Designing a nanobody against a mycobacterial luciferase-like monooxygenase

The target is a luciferase-like monooxygenase family protein from Mycobacterium kansasii, possibly a single domain of it: MPSPRPPVLLGVNSVALASLAGARCDGVNVRLDHPRIGQFFDAARRARAASANAGVPFDISATTPMSEAALDPDGPAQRRLAELGGHRLILVS

The starting nanobody, numbered sequentially along its chain, is: QVQLVESGGGLVQAGGSLRLSCAASGSILSKNDVGWYRQAPGKQRELVAFILSSGITYYADSVKGRFTLSRDNAKNTVYLQMNSLKPEDTAVYYCNVDYGEVYWGQGTQVTVSS

Structure prediction before any mutation:
Amino acid sequence: MPSPRPPVLLGVNSVALASLAGARCDGVNVRLDHPRIGQFFDAARRARAASANAGVPFDISATTPMSEAALDPDGPAQRRLAELGGHRLILVS
Amino acid sequence: QVQLVESGGGLVQAGGSLRLSCAASGSILSKNDVGWYRQAPGKQRELVAFILSSGITYYADSVKGRFTLSRDNAKNTVYLQMNSLKPEDTAVYYCNVDYGEVYWGQGTQVTVSS
């Protein structure tokens, strides 16, 4: 496909989807409170590293409901995401 | 507990073919994401291919064009057709299913001689 294309961020709820995101997409997104979020981020990173896109930047993001706590740059949501190695917190209303 | 059984491994000459099967009871394989992984001696387990519940497939670059996934819902079985086998494909092959957590089979040995 000719470039530039809009980046594709895949929301995932399984290891296979996370791996697909890493191998074929521009980023992965998981709800922040998903009990397996770490597993999904790890699967995406491993698949990225093993793919033809290994050297291409990859966005790791989480989604959480809008709240005053989530808006706080030093709050628990931002700290949790940093601990998981994530790059972006997406707030939804 | 979810039980997965791989079969179809064996010894084959380079350039040959094998078909691996992954079976489970019920409809768990038809409704969930199913993956194939392999582990060669002294190496980490690596993703080979997967088929999503939607039917979308992914193949690792090392096997793309040589391996084909299919699903037989009537038999609750996922197949990995492996063609043009190379000595580098020698490994224990595992299937898994993601059903709230990941369940693994016991593996089947594939040995490709030159």
């Amino acid at each position: 496909m000719p470039s530039p294309r809009p980046p594709v961020l895949l929301g995932v709820n399984s290891v296979a989807l996370a791996s697909l995101a890493g191998a074929r997409c521009d980023g992965v997104n998981v709800r922040l409170d998903h009990p397996r979020i770490g597993q999904f981020f790890d699967a995406a990173r491993r698949a990225r590293a093993a793919s033809a896109n290994a050297g291409v930047p990859f966005d790791i993001s989480a989604t959480t409901p809008m709240s005053e706590a989530a808006l706080d740059p030093d709050g628990p949501a931002q700290r949790r995401l940093a601990e998981l190695g994530g790059h972006r917190l997406i707030l939804v209303s | 507990q979810v039980q997965l059984v791989e079969s179809g491994g064996g010894l084959v000459q380079a350039g040959g073919s094998l078909r691996l099967s992954c079976a489970a009871s019920g409809s768990i394989l038809s409704k969930n994401d199913v993956g194939w992984y392999r582990q060669a001696p002294g190496k980490q387990r690596e993703l080979v291919a997967f088929i999503l519940s939607s039917g979308i497939t992914y193949y690792a670059d090392s096997v793309k064009g040589r391996f084909t996934l299919s699903r037989d819902n009537a038999k609750n079985t996922v197949y990995l057709q492996m063609n043009s086998l190379k000595p580098e494909d020698t490994a224990v092959y595992y299937c898994n299913v993601d059903y709230g957590e990941v369940y693994w089979g016991q593996g089947t040995q594939v040995t490709v001689s030159s």

Nothing here is measured in a lab: every structure and every effect is a computer prediction.

1. Problem: Is the nanobody mutation L52->A predicted to be neutral for binding? Solution: No, it is highly detrimental. L52, in CDR2, rests against the target's A16 and L17, whereas the alanine variant cannot be placed reliably on the target. A lone methyl group is probably too small to cover this hydrophobic patch.

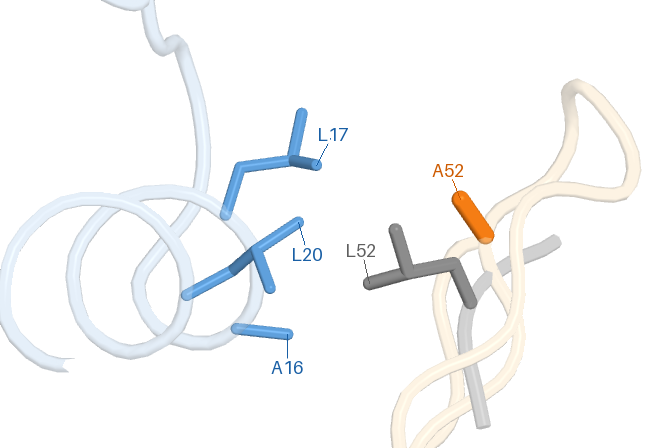
L52->A beside target A16, L17 and L20, with the old side chain gray, the new one orange and target residues blue. In every panel, a dashed line is a polar contact in that particular model; the text counts only contacts that most of the models share.

2. Problem: Is the target expected to be bound less tightly after G100->L? Solution: Yes, much less tightly. The backbone of G100, in CDR3, hydrogen-bonds to target R36, and with leucine no dependable complex emerges. The loop may need glycine's flexibility or small size.

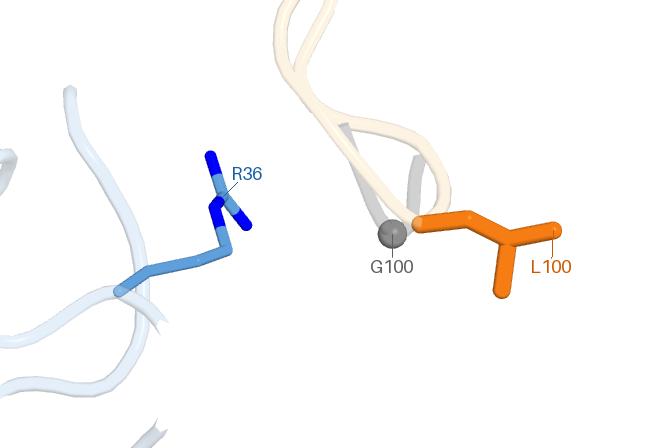
G100->L with target R36.

3. Problem: Is the F50->V variant predicted to improve on the baseline, the best design so far? Solution: Yes, greatly, and it becomes the baseline. In CDR2, F50 touches target A16 and L20, while valine touches only A16. The nanobody's framework Y37 now packs against target S19 and hydrogen-bonds to it, D33 shifts its packing from target A16 to S14, and L52 leaves A16. Removing the bulky ring seems to let the surfaces settle into a better fit.

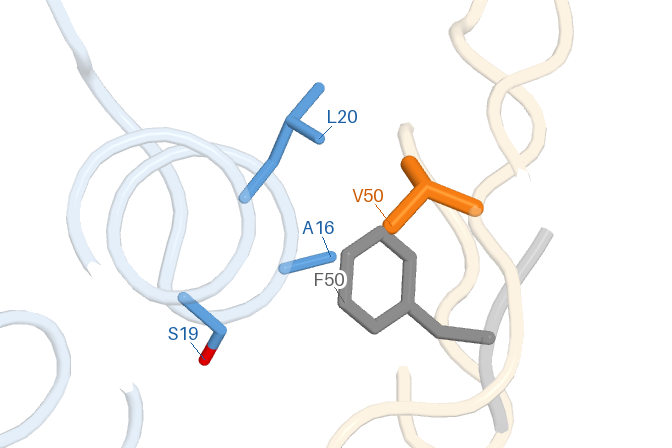
F50->V with target A16, S19 and L20.

4. Problem: Is Y58->W a neutral change for predicted binding? Solution: No, it is beneficial, and the baseline now carries both V50 and W58. In the preceding design, this CDR2 tyrosine lies against target L20. Tryptophan reaches R24 as well, although the nanobody's V50 loses touch with target A16. The broader ring plausibly suits both the leucine and the arginine's long side chain.

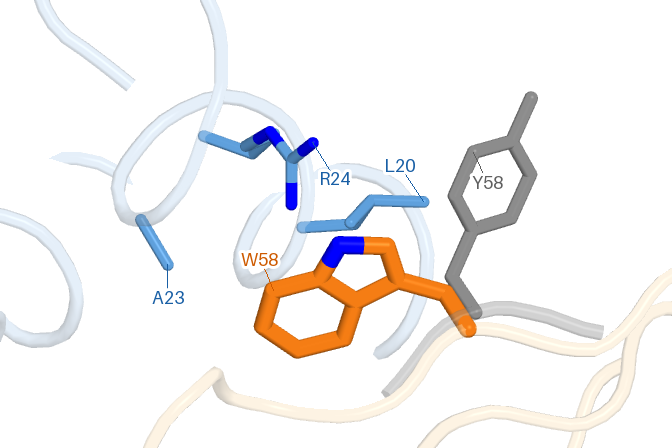
Y58->W with target L20, A23 and R24.

5. Problem: Does W58->H loosen the modelled grip on the target? Solution: Yes, it does. Histidine still meets target L20 and R24, and the nanobody's V50 regains target A16. Since the partners at position 58 are unchanged, the likely cost is a smaller, more polar ring that covers them less well.

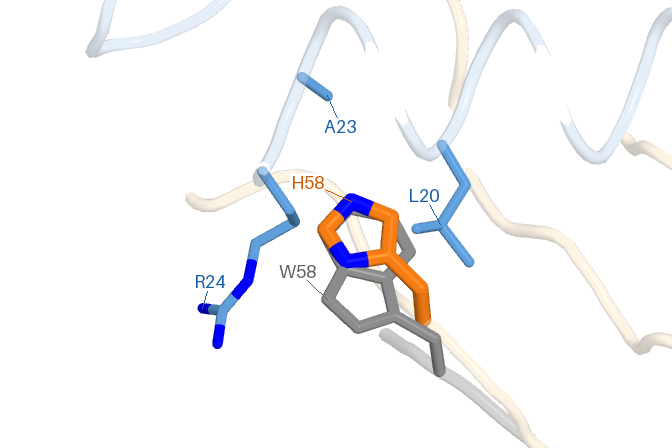
W58->H with target L20, A23 and R24.

6. Problem: Is the N96->D variant expected to beat the baseline? Solution: No, it is a large step backward. Either residue at this CDR3 position only grazes target V15 and A16, so the contacts offer no explanation. A negative charge may be costly so near nonpolar groups.

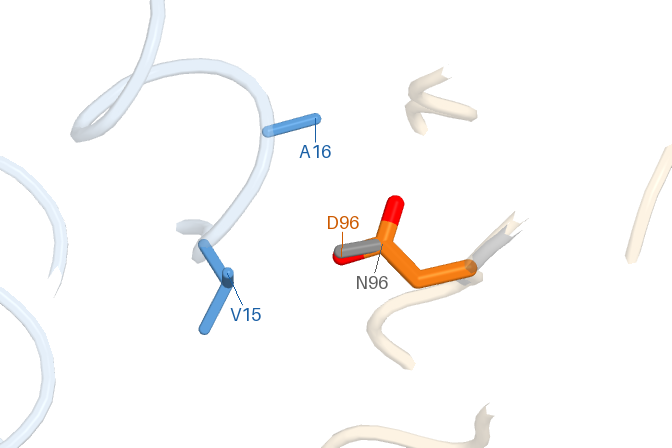
N96->D with target V15 and A16.

7. Problem: Is V34->I neutral as far as predicted binding goes? Solution: Yes, roughly neutral, and the baseline keeps valine. Both side chains at this CDR1 position have only marginal contact with target A16, so the extra carbon apparently adds little to the interface.

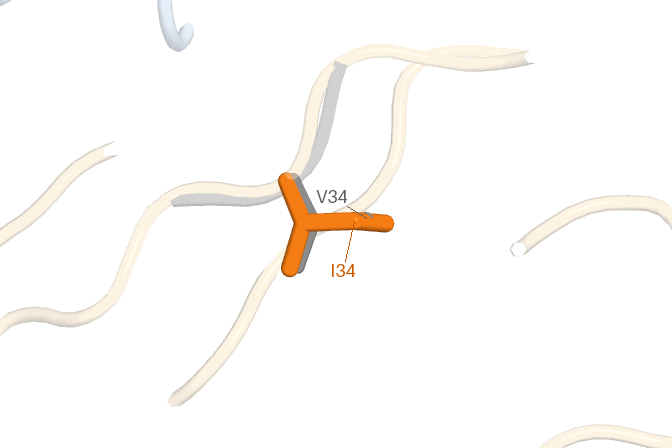
V34->I, with no target residue near enough to be drawn.

8. Problem: Will L52->V weaken the computed binding? Solution: No, it stays about equal, and L52 is retained. Valine pulls back from target L17, but the nanobody's D33 picks up that residue and its D98 packs against target V15. These adjustments may offset a modest trim, unlike the deeper cut to alanine in the starting design.

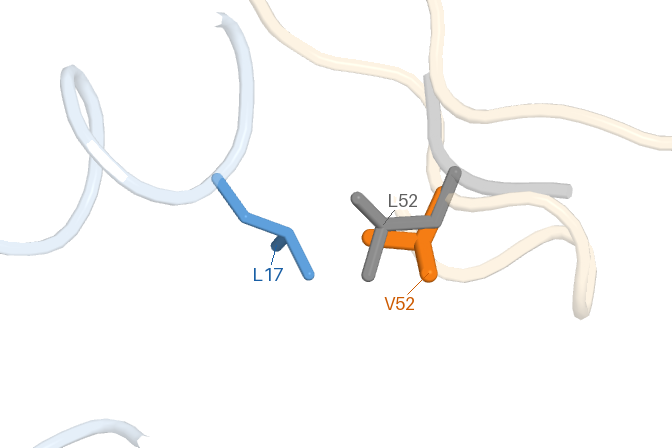
L52->V with target L17.

9. Problem: Does the prediction put the D98->V variant ahead of the baseline? Solution: No, far behind. D98, in CDR3, sits against target S14, hydrogen-bonds to the backbone of V15 and forms a salt bridge with R36. Valine's side chain can supply neither polar interaction, which probably explains why no trustworthy pose is found.

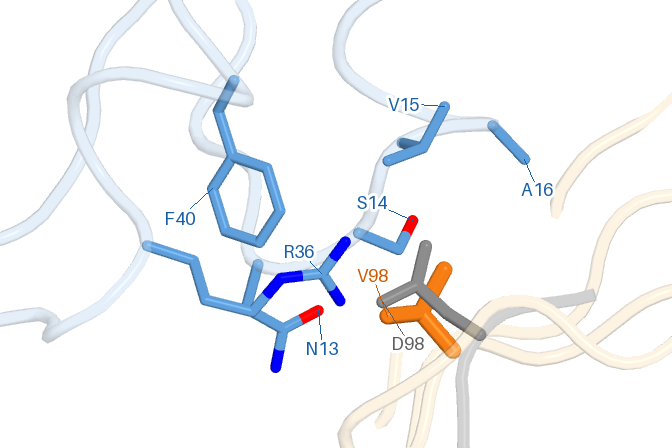
D98->V amid target N13, S14, V15, A16, R36 and F40.

10. Problem: Is W58->D expected to leave binding unchanged? Solution: No, it is very detrimental. Aspartate keeps contact with target L20 and forms a salt bridge with R24. The nanobody's V50 gains target A16 and L20, but its K64 comes close to the like-charged R24. As with histidine, losing the broad ring seems to outweigh the new contacts.

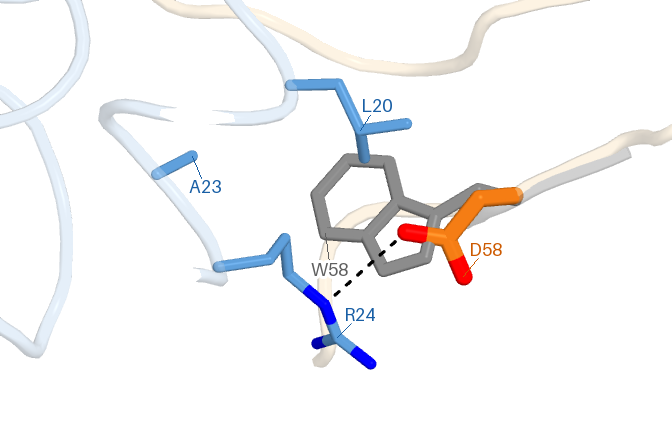
W58->D with target L20, A23 and R24.

11. Problem: Is the target predicted to be held less tightly after E101->N? Solution: Yes, less tightly. E101, in CDR3, only skirts target R36 and Q39, and asparagine does the same. The contacts leave the loss unexplained, though glutamate's charge and reach may give it a longer-range attraction to R36.

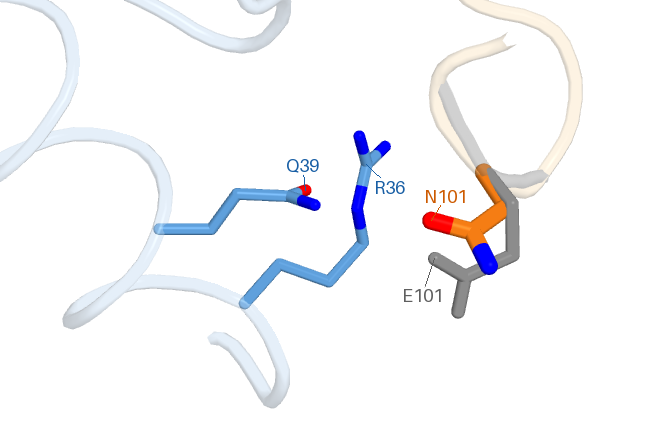
E101->N with target R36 and Q39.

12. Problem: Is the D98->Y variant a predicted improvement on the baseline? Solution: No, it is a major setback, with no credible binding pose. Tyrosine can hydrogen-bond, but it lacks aspartate's charge for target R36, and its ring is probably a poor fit beside target S14 and V15.

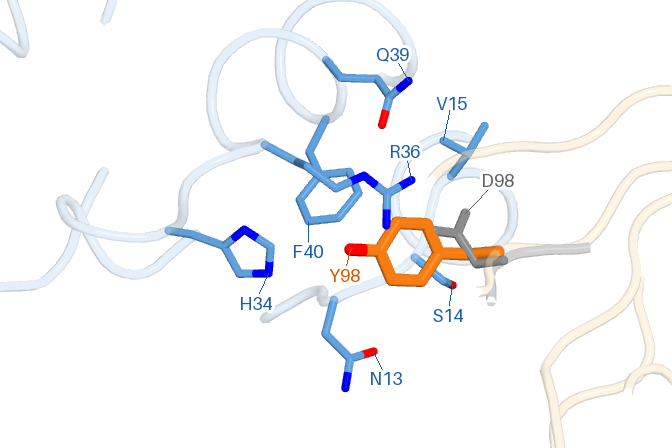
D98->Y laid onto the earlier design's pose, with target N13, S14, V15, H34, R36, Q39 and F40.

13. Problem: Is E101->R neutral for modelled binding? Solution: No, it is strongly detrimental. Arginine remains at the fringe of target R36 and loses glutamate's faint contact with Q39. Repulsion between the nanobody's new arginine and the target's is plausible, though such slight contacts cannot establish it.

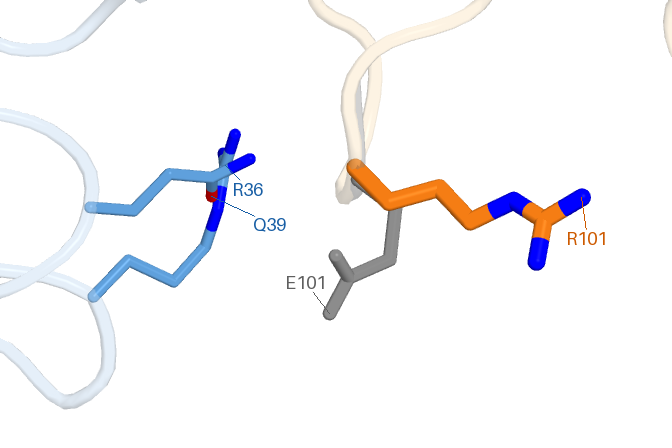
E101->R with target R36 and Q39.

14. Problem: Should we expect looser binding after D98->L? Solution: Yes, far looser, and the complex cannot be modelled with confidence. Leucine branches like aspartate but cannot bond to the target's V15 backbone or R36, which suggests that a similar shape is not enough.

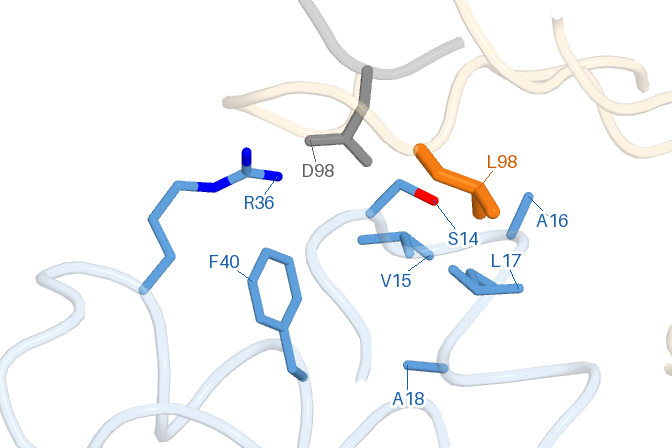
D98->L laid onto the earlier design's pose, with target S14, V15, A16, L17, A18, R36 and F40.

15. Problem: Is the D98->G variant predicted to outdo the baseline? Solution: No, it falls far short and again has no reliable pose. Glycine adds no bulk, so crowding alone is unlikely to explain the results here. What all these replacements lack is the carboxylate that engages target V15 and R36.

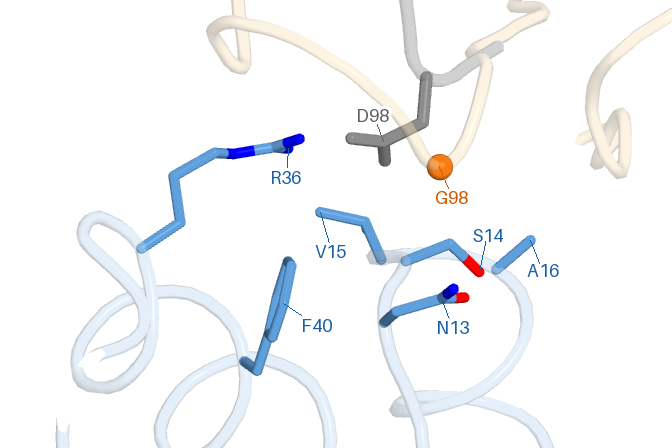
D98->G amid target N13, S14, V15, A16, R36 and F40.

16. Problem: Is G35->R a neutral mutation in the predictions? Solution: No, it is severely detrimental. G35, in CDR1, lies just within reach of target A16, and the arginine variant finds no convincing placement. There is probably no room for a long, charged side chain against this part of the target helix.

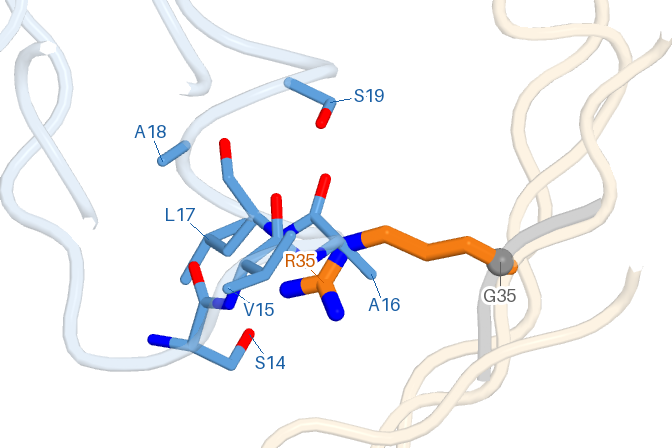
G35->R laid onto the earlier design's pose, with target S14, V15, A16, L17, A18 and S19.

17. Problem: Will G100->R reduce the predicted affinity? Solution: Yes, it will. In the current baseline G100 hardly contacts target R36, while the arginine variant hydrogen-bonds to it through the backbone. That gain does not explain the decline, but the earlier leucine result also suggests that this loop prefers glycine.

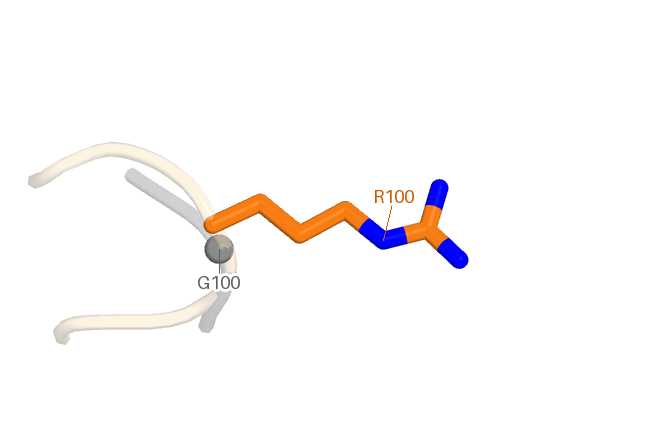
G100->R, with no target residue near enough to be drawn.

18. Problem: Is the E101->D variant expected to improve on the baseline? Solution: No, it is a big step backward. Aspartate stays marginally near target R36 but no longer reaches Q39. Elsewhere, the nanobody's V50 gains target A16 and its W58 gains A23, while its framework L47 loses target L20. The charge is preserved, so glutamate's length seems to matter too, though the contacts do not show why.

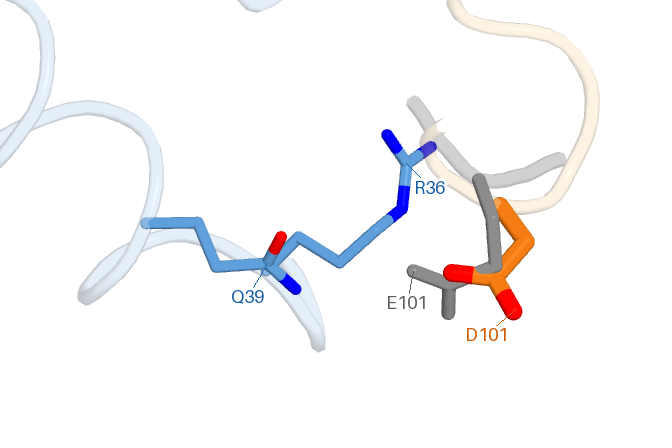
E101->D with target R36 and Q39.

The best design overall carries F50->V and Y58->W, and its confidently modelled interface is predicted to be far better than the starting one: QVQLVESGGGLVQAGGSLRLSCAASGSILSKNDVGWYRQAPGKQRELVAVILSSGITWYADSVKGRFTLSRDNAKNTVYLQMNSLKPEDTAVYYCNVDYGEVYWGQGTQVTVSS

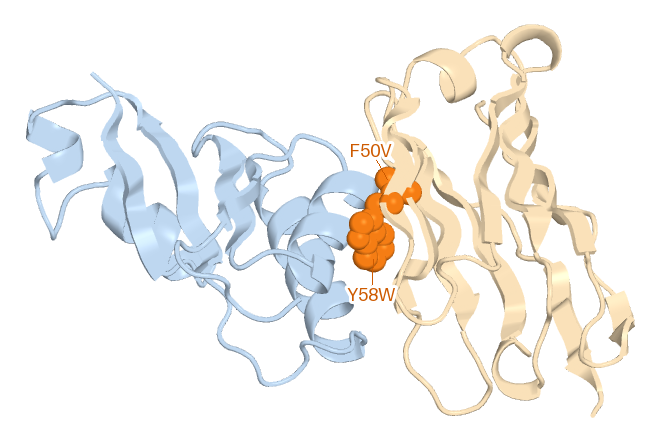
The final complex, with the target pale blue, the nanobody pale orange and the side chains that differ from the start shown as orange spheres.

For this target, the predictions favor a polar anchor beside a well-fitted, largely hydrophobic surface. The anchor is the nanobody's D98, whose carboxylate engages the target's V15 backbone and R36. Nearby, nanobody D33 hydrogen-bonds to target S14 and V102 covers target V15.

Along the target's helix, the predictions favor valine over phenylalanine at nanobody position 50, leucine or valine at 52 near target L17, and a broad tryptophan at 58 over target L20 and R24. The framework contributes too: Y37 hydrogen-bonds to target S19, L47 lies against S19 and L20, and D61 forms a salt bridge with R24, although none of these framework positions is tested by mutation.

The changes to avoid, according to the predictions, are replacing D98, shrinking position 52 to alanine, putting a smaller polar residue at 58, and adding bulk at G35 or G100. N96 and E101 are also best kept despite their faint contacts, since even close chemical relatives fare much worse there.